# Designing a nanobody against a Paracoccus RelE/ParE family toxin

The target is a RelE/ParE family toxin from a type II toxin-antitoxin system of Paracoccus.

Target sequence: MGHILSEPAEEDYLQLYIEGVALFGRRQAEAYLDRLDRVLDLIGDNPLLGAVRGHLPGAPRSHLAGSHVILWDVAPDGTAFILRIRHQREDWQG

The binder is a 114-residue nanobody (VHH).

Starting sequence: QVQLVETGGGLVQPGGSLRLSCTASGFTSSSYLITWYRQAPGKQRELVAVILRRREVTNYTDSVRGRFTISRDNTKNMVYLQMNSLKPEDTAVYYCNVAKSSSWGQGTQVTVSS

Structure prediction before any mutation:
Amino acid sequence: MGHILSEPAEEDYLQLYIEGVALFGRRQAEAYLDRLDRVLDLIGDNPLLGAVRGHLPGAPRSHLAGSHVILWDVAPDGTAFILRIRHQREDWQG
Amino acid sequence: QVQLVETGGGLVQPGGSLRLSCTASGFTSSSYLITWYRQAPGKQRELVAVILRRREVTNYTDSVRGRFTISRDNTKNMVYLQMNSLKPEDTAVYYCNVAKSSSWGQGTQVTVSS
Repeated sequence: MGHILSEPAEEDYLQLYIEGVALFGRRQAEAYLDRLDRVLDLIGDNPLLGAVRGHLPGAPRSHLAGSHVILWDVAPDGTAFILRIRHQREDWQG
Repeated sequence: QVQLVETGGGLVQPGGSLRLSCTASGFTSSSYLITWYRQAPGKQRELVAVILRRREVTNYTDSVRGRFTISRDNTKNMVYLQMNSLKPEDTAVYYCNVAKSSSWGQGTQVTVSS
């Protein structure tokens, strides 16, 4: 078990860091990133956690991390495949 | 413990180029991001560029986008910052670091002056 970031999720992760540093400075951005990483680890340890979003394409699972929502699928081997890390106010499809 | 050594700084004329190198060792599994920061005299350290440790996914602050390129060489455990079209406002000590590390290297001085 564990988690893997997709390429779009990796891009989301980097964008979150750059924006966080710009808005709040390095220390706060890294504290937020640490919270995000802990939630990613929790999902990796418990891949069936969270709510199934049946209204979204592919019915991914979701969980909050601060102001962001983590979306993932569960691979056949039990790995949490992280699809996106999106701000709660964003339209994740646009 | 992560150890970081920056090299490649120097004096260059406006419009010139430099390539900075960062040797990093002692990574932990939780250290996903490698960054370049810079600090000009009298200013706070500011972010320049970021790259994922395991994949070449990158991002930049607006002040350097299109001029600077962060890259890595997995076989040599090296991260680079290619700096083109240098301007006097790029003058600073440049540091590489990993996210969540409290350790900073000595940095490498870049001076852009005519």

The site is mostly helical. The target's Y13, L14, Y17, I18 and V21 form a hydrophobic patch, flanked by E7, E10 and E11 on one side and R26, E30, L33, D34 and D37 on the other. Its H3 and L5 lie in a strand.

All structures and outcomes here are computed predictions, and none is measured in an assay. Numbering runs sequentially along each chain, without an antibody scheme. Each round edits the running best and is compared with it. Residues are the binder's unless assigned to the target.

## The CDR loops across the site

Q: True or false: L33D, V50N, R55I and S101D together strengthen predicted binding.

A: False; predicted binding is far weaker, with no reliable pose. In the starting design, L33 (CDR1) and V50 (CDR2) cover the target's hydrophobic patch, R55 forms a salt bridge with target E10, and the S101 backbone bonds to target R26. Polar groups probably suit the patch poorly, though no edit is isolated.

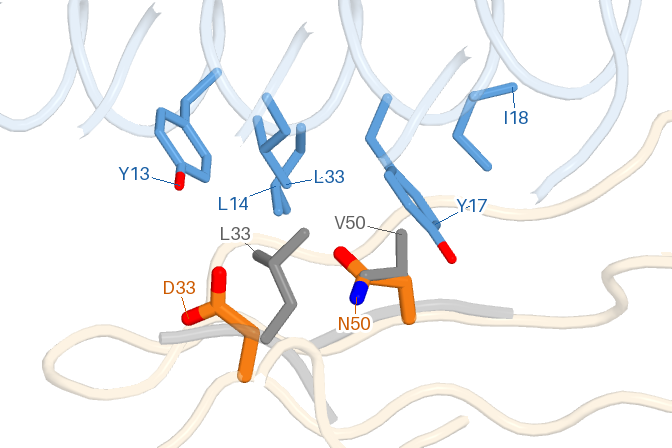
L33D and V50N laid onto the earlier pose near target Y13, L14, Y17 and I18, with old side chains gray, new ones orange and target residues blue. Dashes in these pictures mark polar contacts in a single prediction; the text counts only contacts that most of the models share.

Q: Would Y32R and R54T disrupt binding?

A: No, they greatly enhance predicted binding, and this becomes the running best. Y32 in CDR1 only grazes target Y13 and D37, whereas arginine packs against target Y13, hydrogen-bonds to H3 and forms a salt bridge with D37. Position 54 in CDR2 makes no lasting contact either way. The credit cannot be divided.

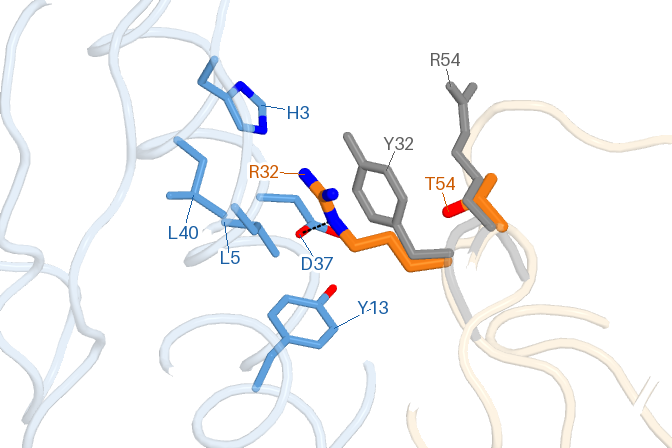
Y32R and R54T with target H3, Y13 and D37.

Q: What do L33Y and V50T do to affinity?

A: They sharply reduce predicted affinity, and no dependable pose emerges. L33 rests on target Y13 and Y17, and V50 on target L14, Y17 and I18. Added bulk at 33 or a hydroxyl at 50 may spoil that fit.

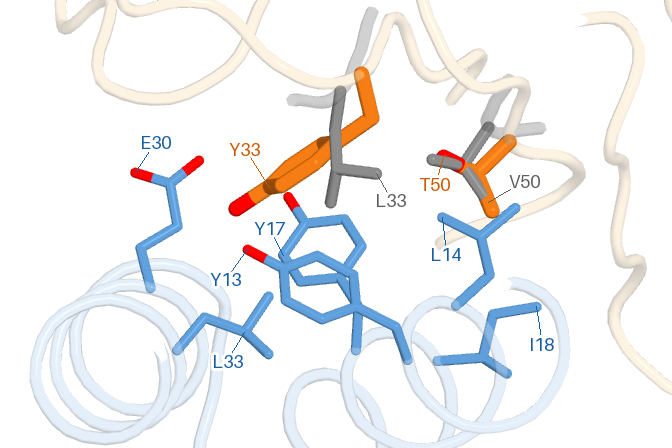
L33Y and V50T with target Y13, L14, Y17 and I18.

Q: What consequence do L52A, V57I, A99I and S101N have?

A: Predicted binding becomes stronger, and all four carry forward. In CDR3, I99 reaches target Y13 and Y17, which alanine does not, while N101 keeps the backbone bond to target R26. In CDR2, A52 largely withdraws from target E10 and L14, and I57 trades target L14 for E7.

The smaller residue at 52 may let the loop resettle: the R53 and T54 backbones now bond to target E10, and R55 loses its salt bridge.

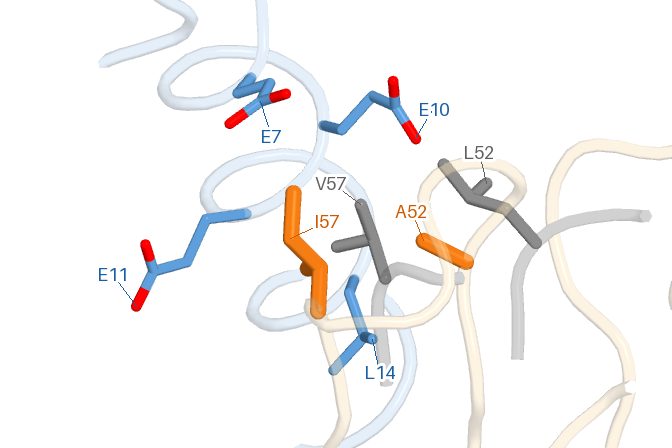
V57I and L52A with target E7, E10, E11 and L14.

Q: What would you expect from N59T and I99F?

A: Probably weaker binding, so the running best stays. T59 in CDR2 keeps asparagine's contacts with target L14, Q15 and I18. F99, however, leaves target Y13 and Y17 for the target's E30 and L33, and CDR2 loses its backbone bonds to target E10. Either shift could matter.

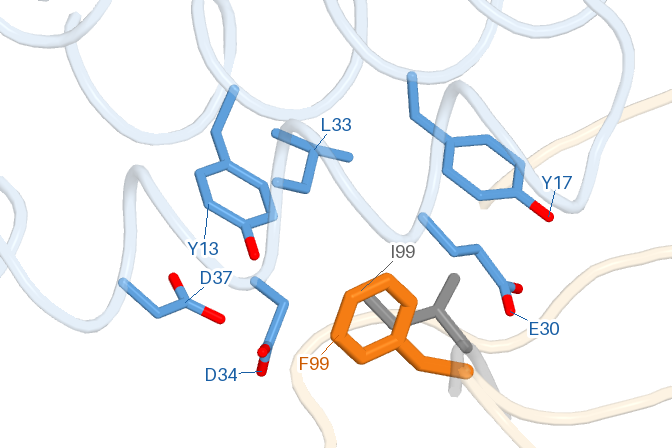
I99F with target Y13, Y17, E30 and L33.

Q: Which direction does binding move with R32A, T35V, A52Y and N101D?

A: Steeply downward, in the prediction. A32 gives up all of arginine's contacts, and Y52 presses on target E10 and L14 while R53 loses its backbone bond. V35 still touches target Y17, and D101 keeps its backbone bond, but brings negative charge toward an acidic surface. No single cause is established.

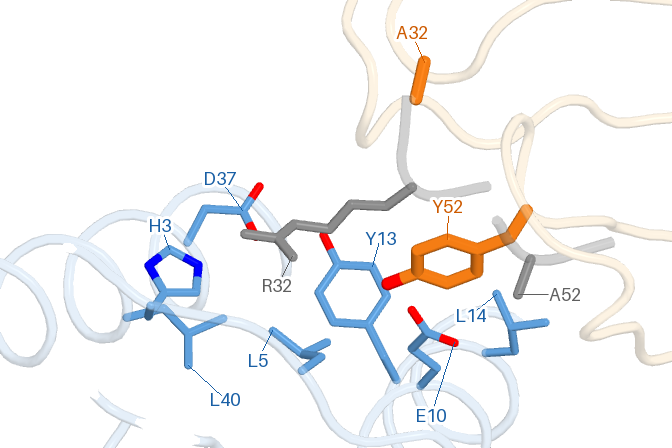
R32A and A52Y with target H3, E10, Y13, L14 and D37.

## CDR1 and the neighbouring loops

Q: True or false: R32E strengthens predicted binding.

A: False; predicted binding is essentially unchanged, and R32 stays. Glutamate loses the contacts with target H3, Y13 and D37, so the contacts do not explain this result. It cautions against crediting arginine alone for round 2, or blaming its loss for round 6.

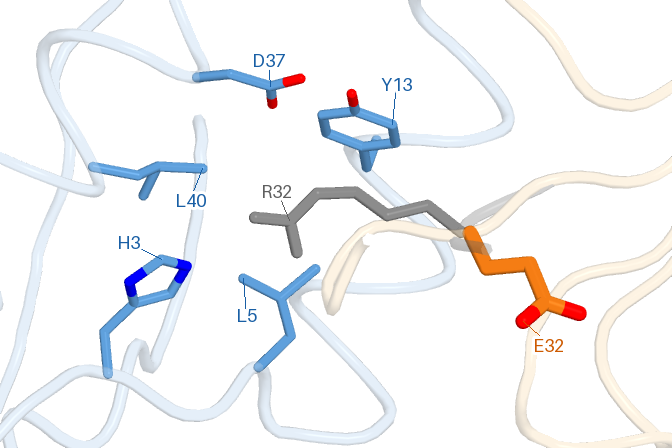
R32E with target H3, Y13 and D37.

Q: Would L33M and I57W disrupt binding?

A: Yes, predicted binding is severely disrupted, with no convincing pose. L33 fits against target Y13, L14 and Y17, and I57 against target E7, E10 and E11. Both replacements are hydrophobic, which suggests that shape matters too.

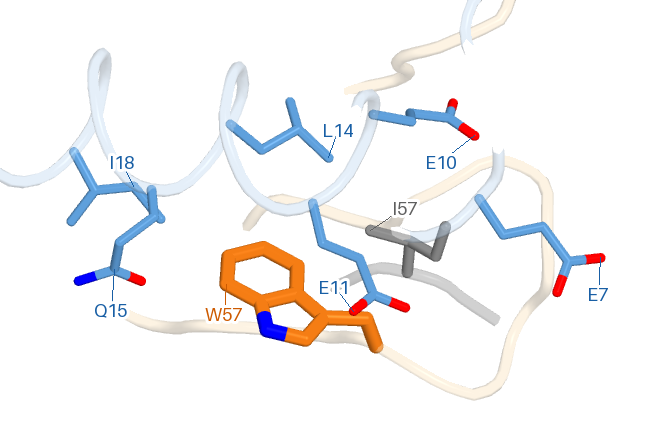
I57W with target E7, E10, E11 and L14.

Q: What do R53I, T54S, K100G and N101G do to affinity?

A: They reduce predicted affinity. In CDR2, I53 and S54 lose the backbone bonds to target E10, although serine still hydrogen-bonds to it. In CDR3, G100 gives up lysine's packing and its salt bridges with target D34 and D37, and G101 lets go of target R26. The glycines may also loosen the loop.

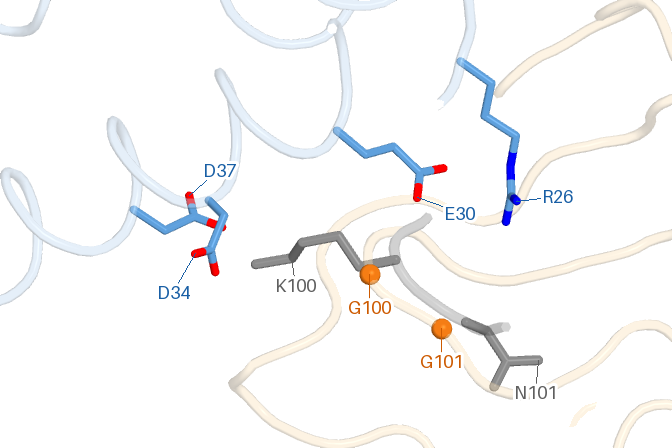
K100G and N101G with target R26, E30, D34 and D37.

## The hydrophobic patch

Q: What consequence do V50Y and I51V have?

A: Predicted binding becomes far weaker, and no trustworthy pose is found. V50 sits against target L14 and Y17, while I51 only brushes target L14. Crowding by the tyrosine ring is the likelier cause.

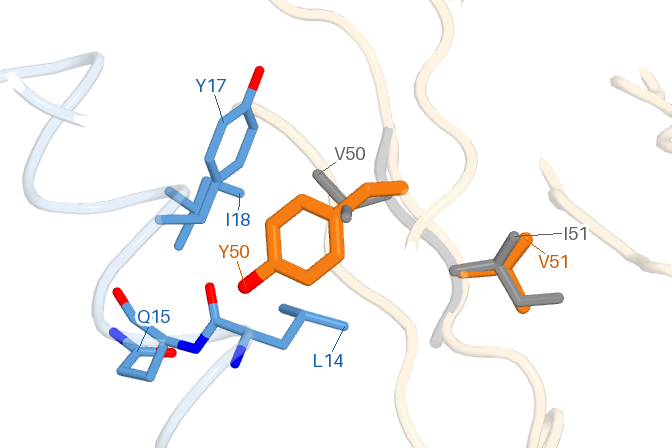
V50Y and I51V laid onto the earlier pose near target L14, Y17 and I18.

Q: What would you expect L33E to do?

A: Probably weaken binding. Glutamate keeps leucine's contact with target Y13 but loses target L14 and Y17, and neighbouring R32 slips off target H3 and Y13. This lone edit suggests that a carboxylate is a poor substitute for leucine's close nonpolar fit.

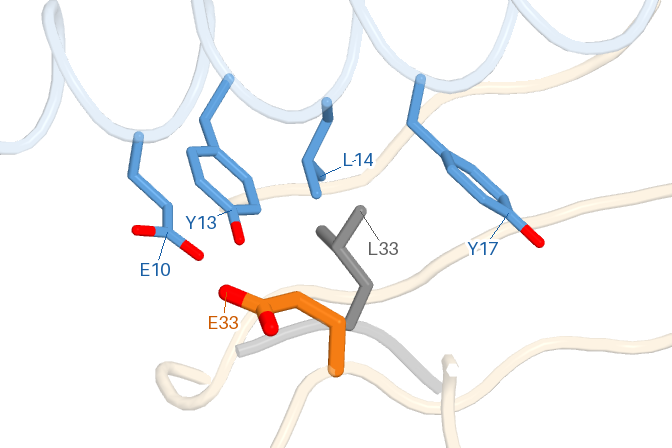
L33E with target Y13, L14 and Y17.

Q: Which direction does binding move with V50F?

A: Far downward in the prediction, with no credible pose. Valine's place against target L14 and Y17 apparently has no room for a ring. The smaller, polar asparagine and threonine also appear in designs without a reliable pose, though alongside other edits.

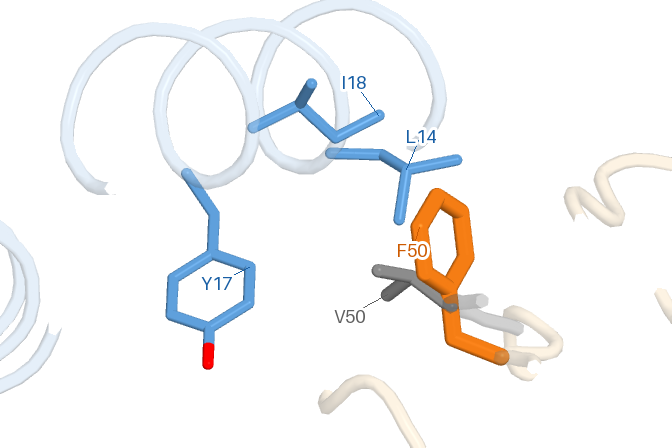
V50F with target L14, Y17 and I18.

## CDR2 and the base of CDR3

Q: True or false: R53Y, I57V, N59H and V98I strengthen predicted binding.

A: False; predicted binding stays about level, and the edits are not kept. Y53 loses the backbone bond to target E10, H59 loses the hydrogen bond to target Q15, and V57 swaps target E7 for L14. A new I98 backbone bond to target R26 and new R55 contacts may compensate.

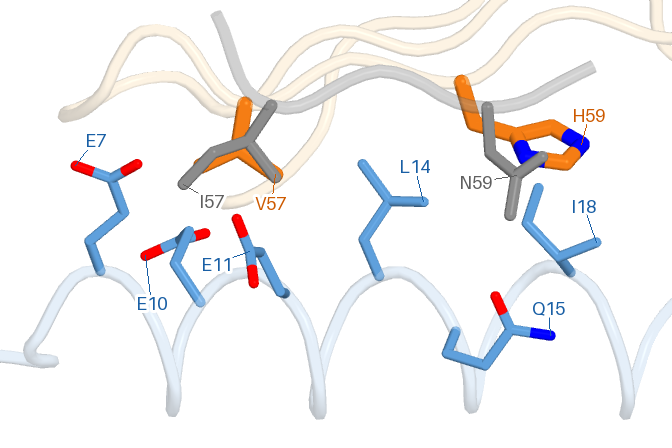
I57V and N59H with target E7, E10, L14 and Q15.

Q: Would I57P disrupt binding?

A: Yes, predicted binding weakens. Proline touches the same target residues, E7, E10 and E11, but R53 and T54 lose their backbone bonds to target E10. Its constrained backbone probably reshapes CDR2.

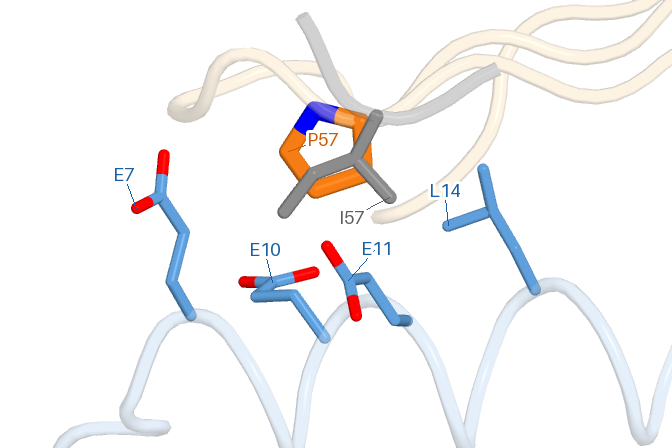
I57P with target E7, E10 and E11.

Q: What does V98H do to affinity?

A: It leaves predicted affinity about the same, and V98 stays. Either residue only skims target R26. R53 loses its backbone bond to target E10, so that bond alone seems dispensable.

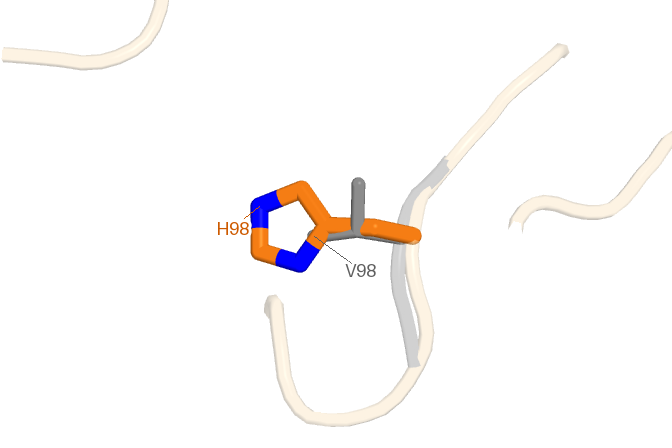
V98H, with no target residue close enough to be drawn.

Q: What consequence does N59S have?

A: Essentially none for predicted binding, and N59 stays. The shorter serine still touches target I18 but loses target L14 and the hydrogen bond to Q15. Those contacts seem to contribute little.

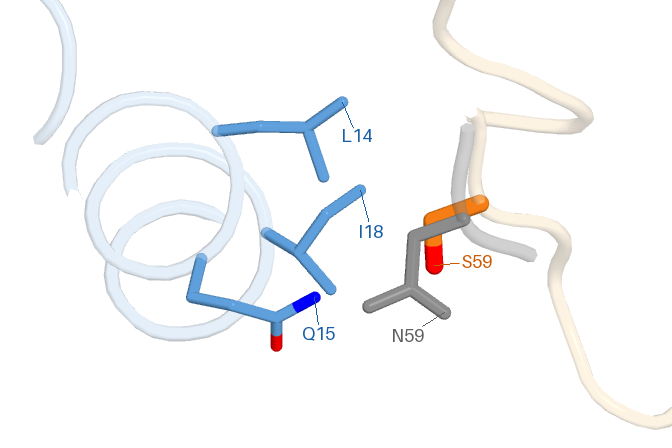
N59S with target L14, Q15 and I18.

## The acidic flanks

Q: What would you expect from T35K, T54S, I57V and N59R?

A: Probably much weaker binding, despite new salt bridges from K35 to target E30 and from R59 to target E11. S54 and V57 stay on the acidic flank, but framework residues Y37 and L47 lose their hold on target Y17. A long lysine replacing the threonine beside that ring may displace them, though it is not tested alone.

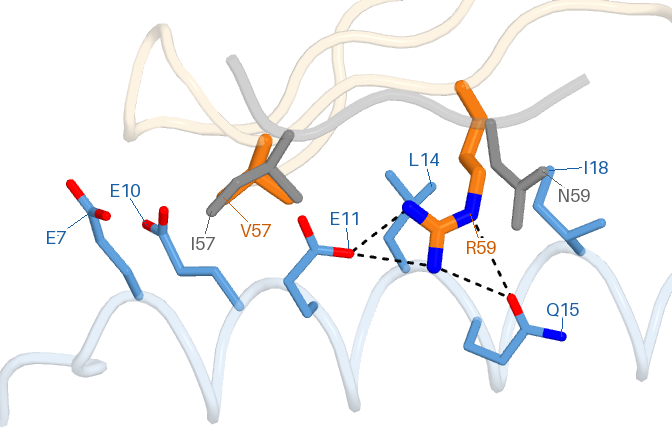
I57V and N59R with target E11, L14 and Q15.

Q: Which direction does binding move with I57Y, V98Y, I99A and K100H?

A: Sharply downward, by prediction. Y57 gains a hydrogen bond to target E11 and Y98 a backbone bond to target R26. However, A99 loses target Y13 and Y17, H100 lacks lysine's salt bridges, and CDR2 loses its backbone bonds to target E10. Together, the losses apparently outweigh the gains.

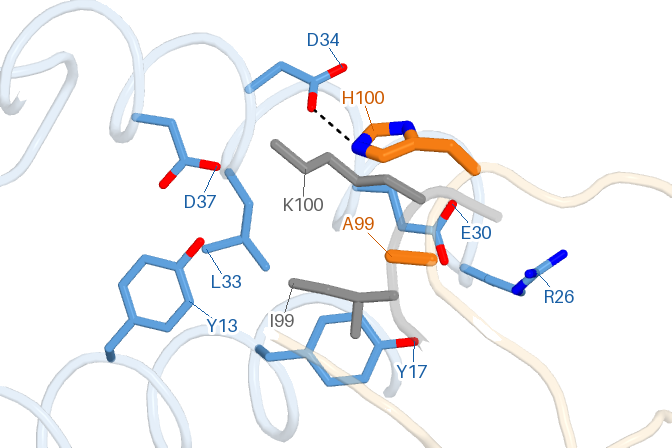
K100H and I99A with target Y13, Y17, D34 and D37.

Q: True or false: K100F strengthens predicted binding.

A: True, predicted binding improves, and this becomes the running best. Phenylalanine gives up the salt bridges with target D34 and D37 but keeps the backbone bond to target E30. Its ring lies across the target's E30, L33, D34 and D37, and I99 also gains target E30. Broad packing seems worth more here than charge pairing, perhaps because exposed salt bridges compete with water.

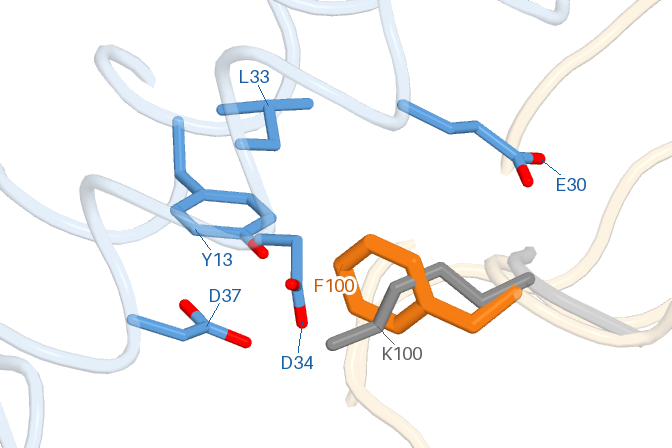
K100F with target E30, L33, D34 and D37.

## The complete interface

The best design overall carries Y32R, L52A, R54T, V57I, A99I, K100F and S101N. It is predicted to bind far better than the start, with a confidently modelled interface.

Final sequence: QVQLVETGGGLVQPGGSLRLSCTASGFTSSSRLITWYRQAPGKQRELVAVIARTREITNYTDSVRGRFTISRDNTKNMVYLQMNSLKPEDTAVYYCNVIFNSSWGQGTQVTVSS

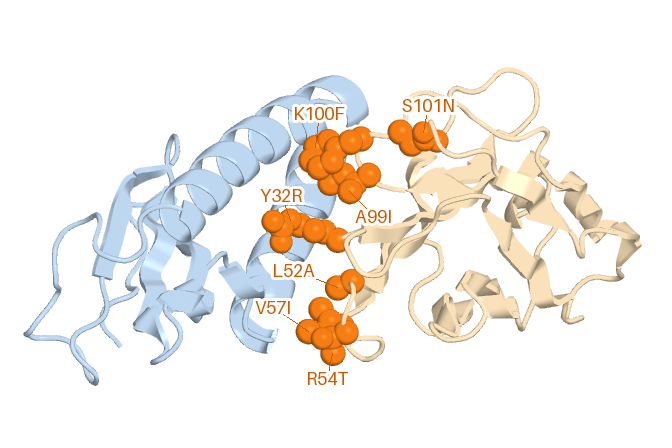
The final complex, with the target pale blue, the binder pale orange and side chains that differ from the start as orange spheres.

The predictions favor compact, nonpolar side chains over the target's Y13, L14, Y17 and I18: leucine at 33 and valine at 50, supported by T35, Y37 and L47. Beside the target's E7, E10 and E11, they favor a CDR2 with small A52, T54 and branched I57, placed so that its backbone reaches target E10. In CDR3, they favor I99 and an aromatic ring at 100 against the target's L33 and its acidic neighbours, with backbone bonds to target R26 and E30.

Positions 32, 59 and 98 appear more tolerant. The predictions argue against negative charge at 33, rings at 50 and proline at 57 and, less certainly, against large aromatics at 57 or lysine at 35. Although the site is acidic, they favor close packing over additional salt bridges.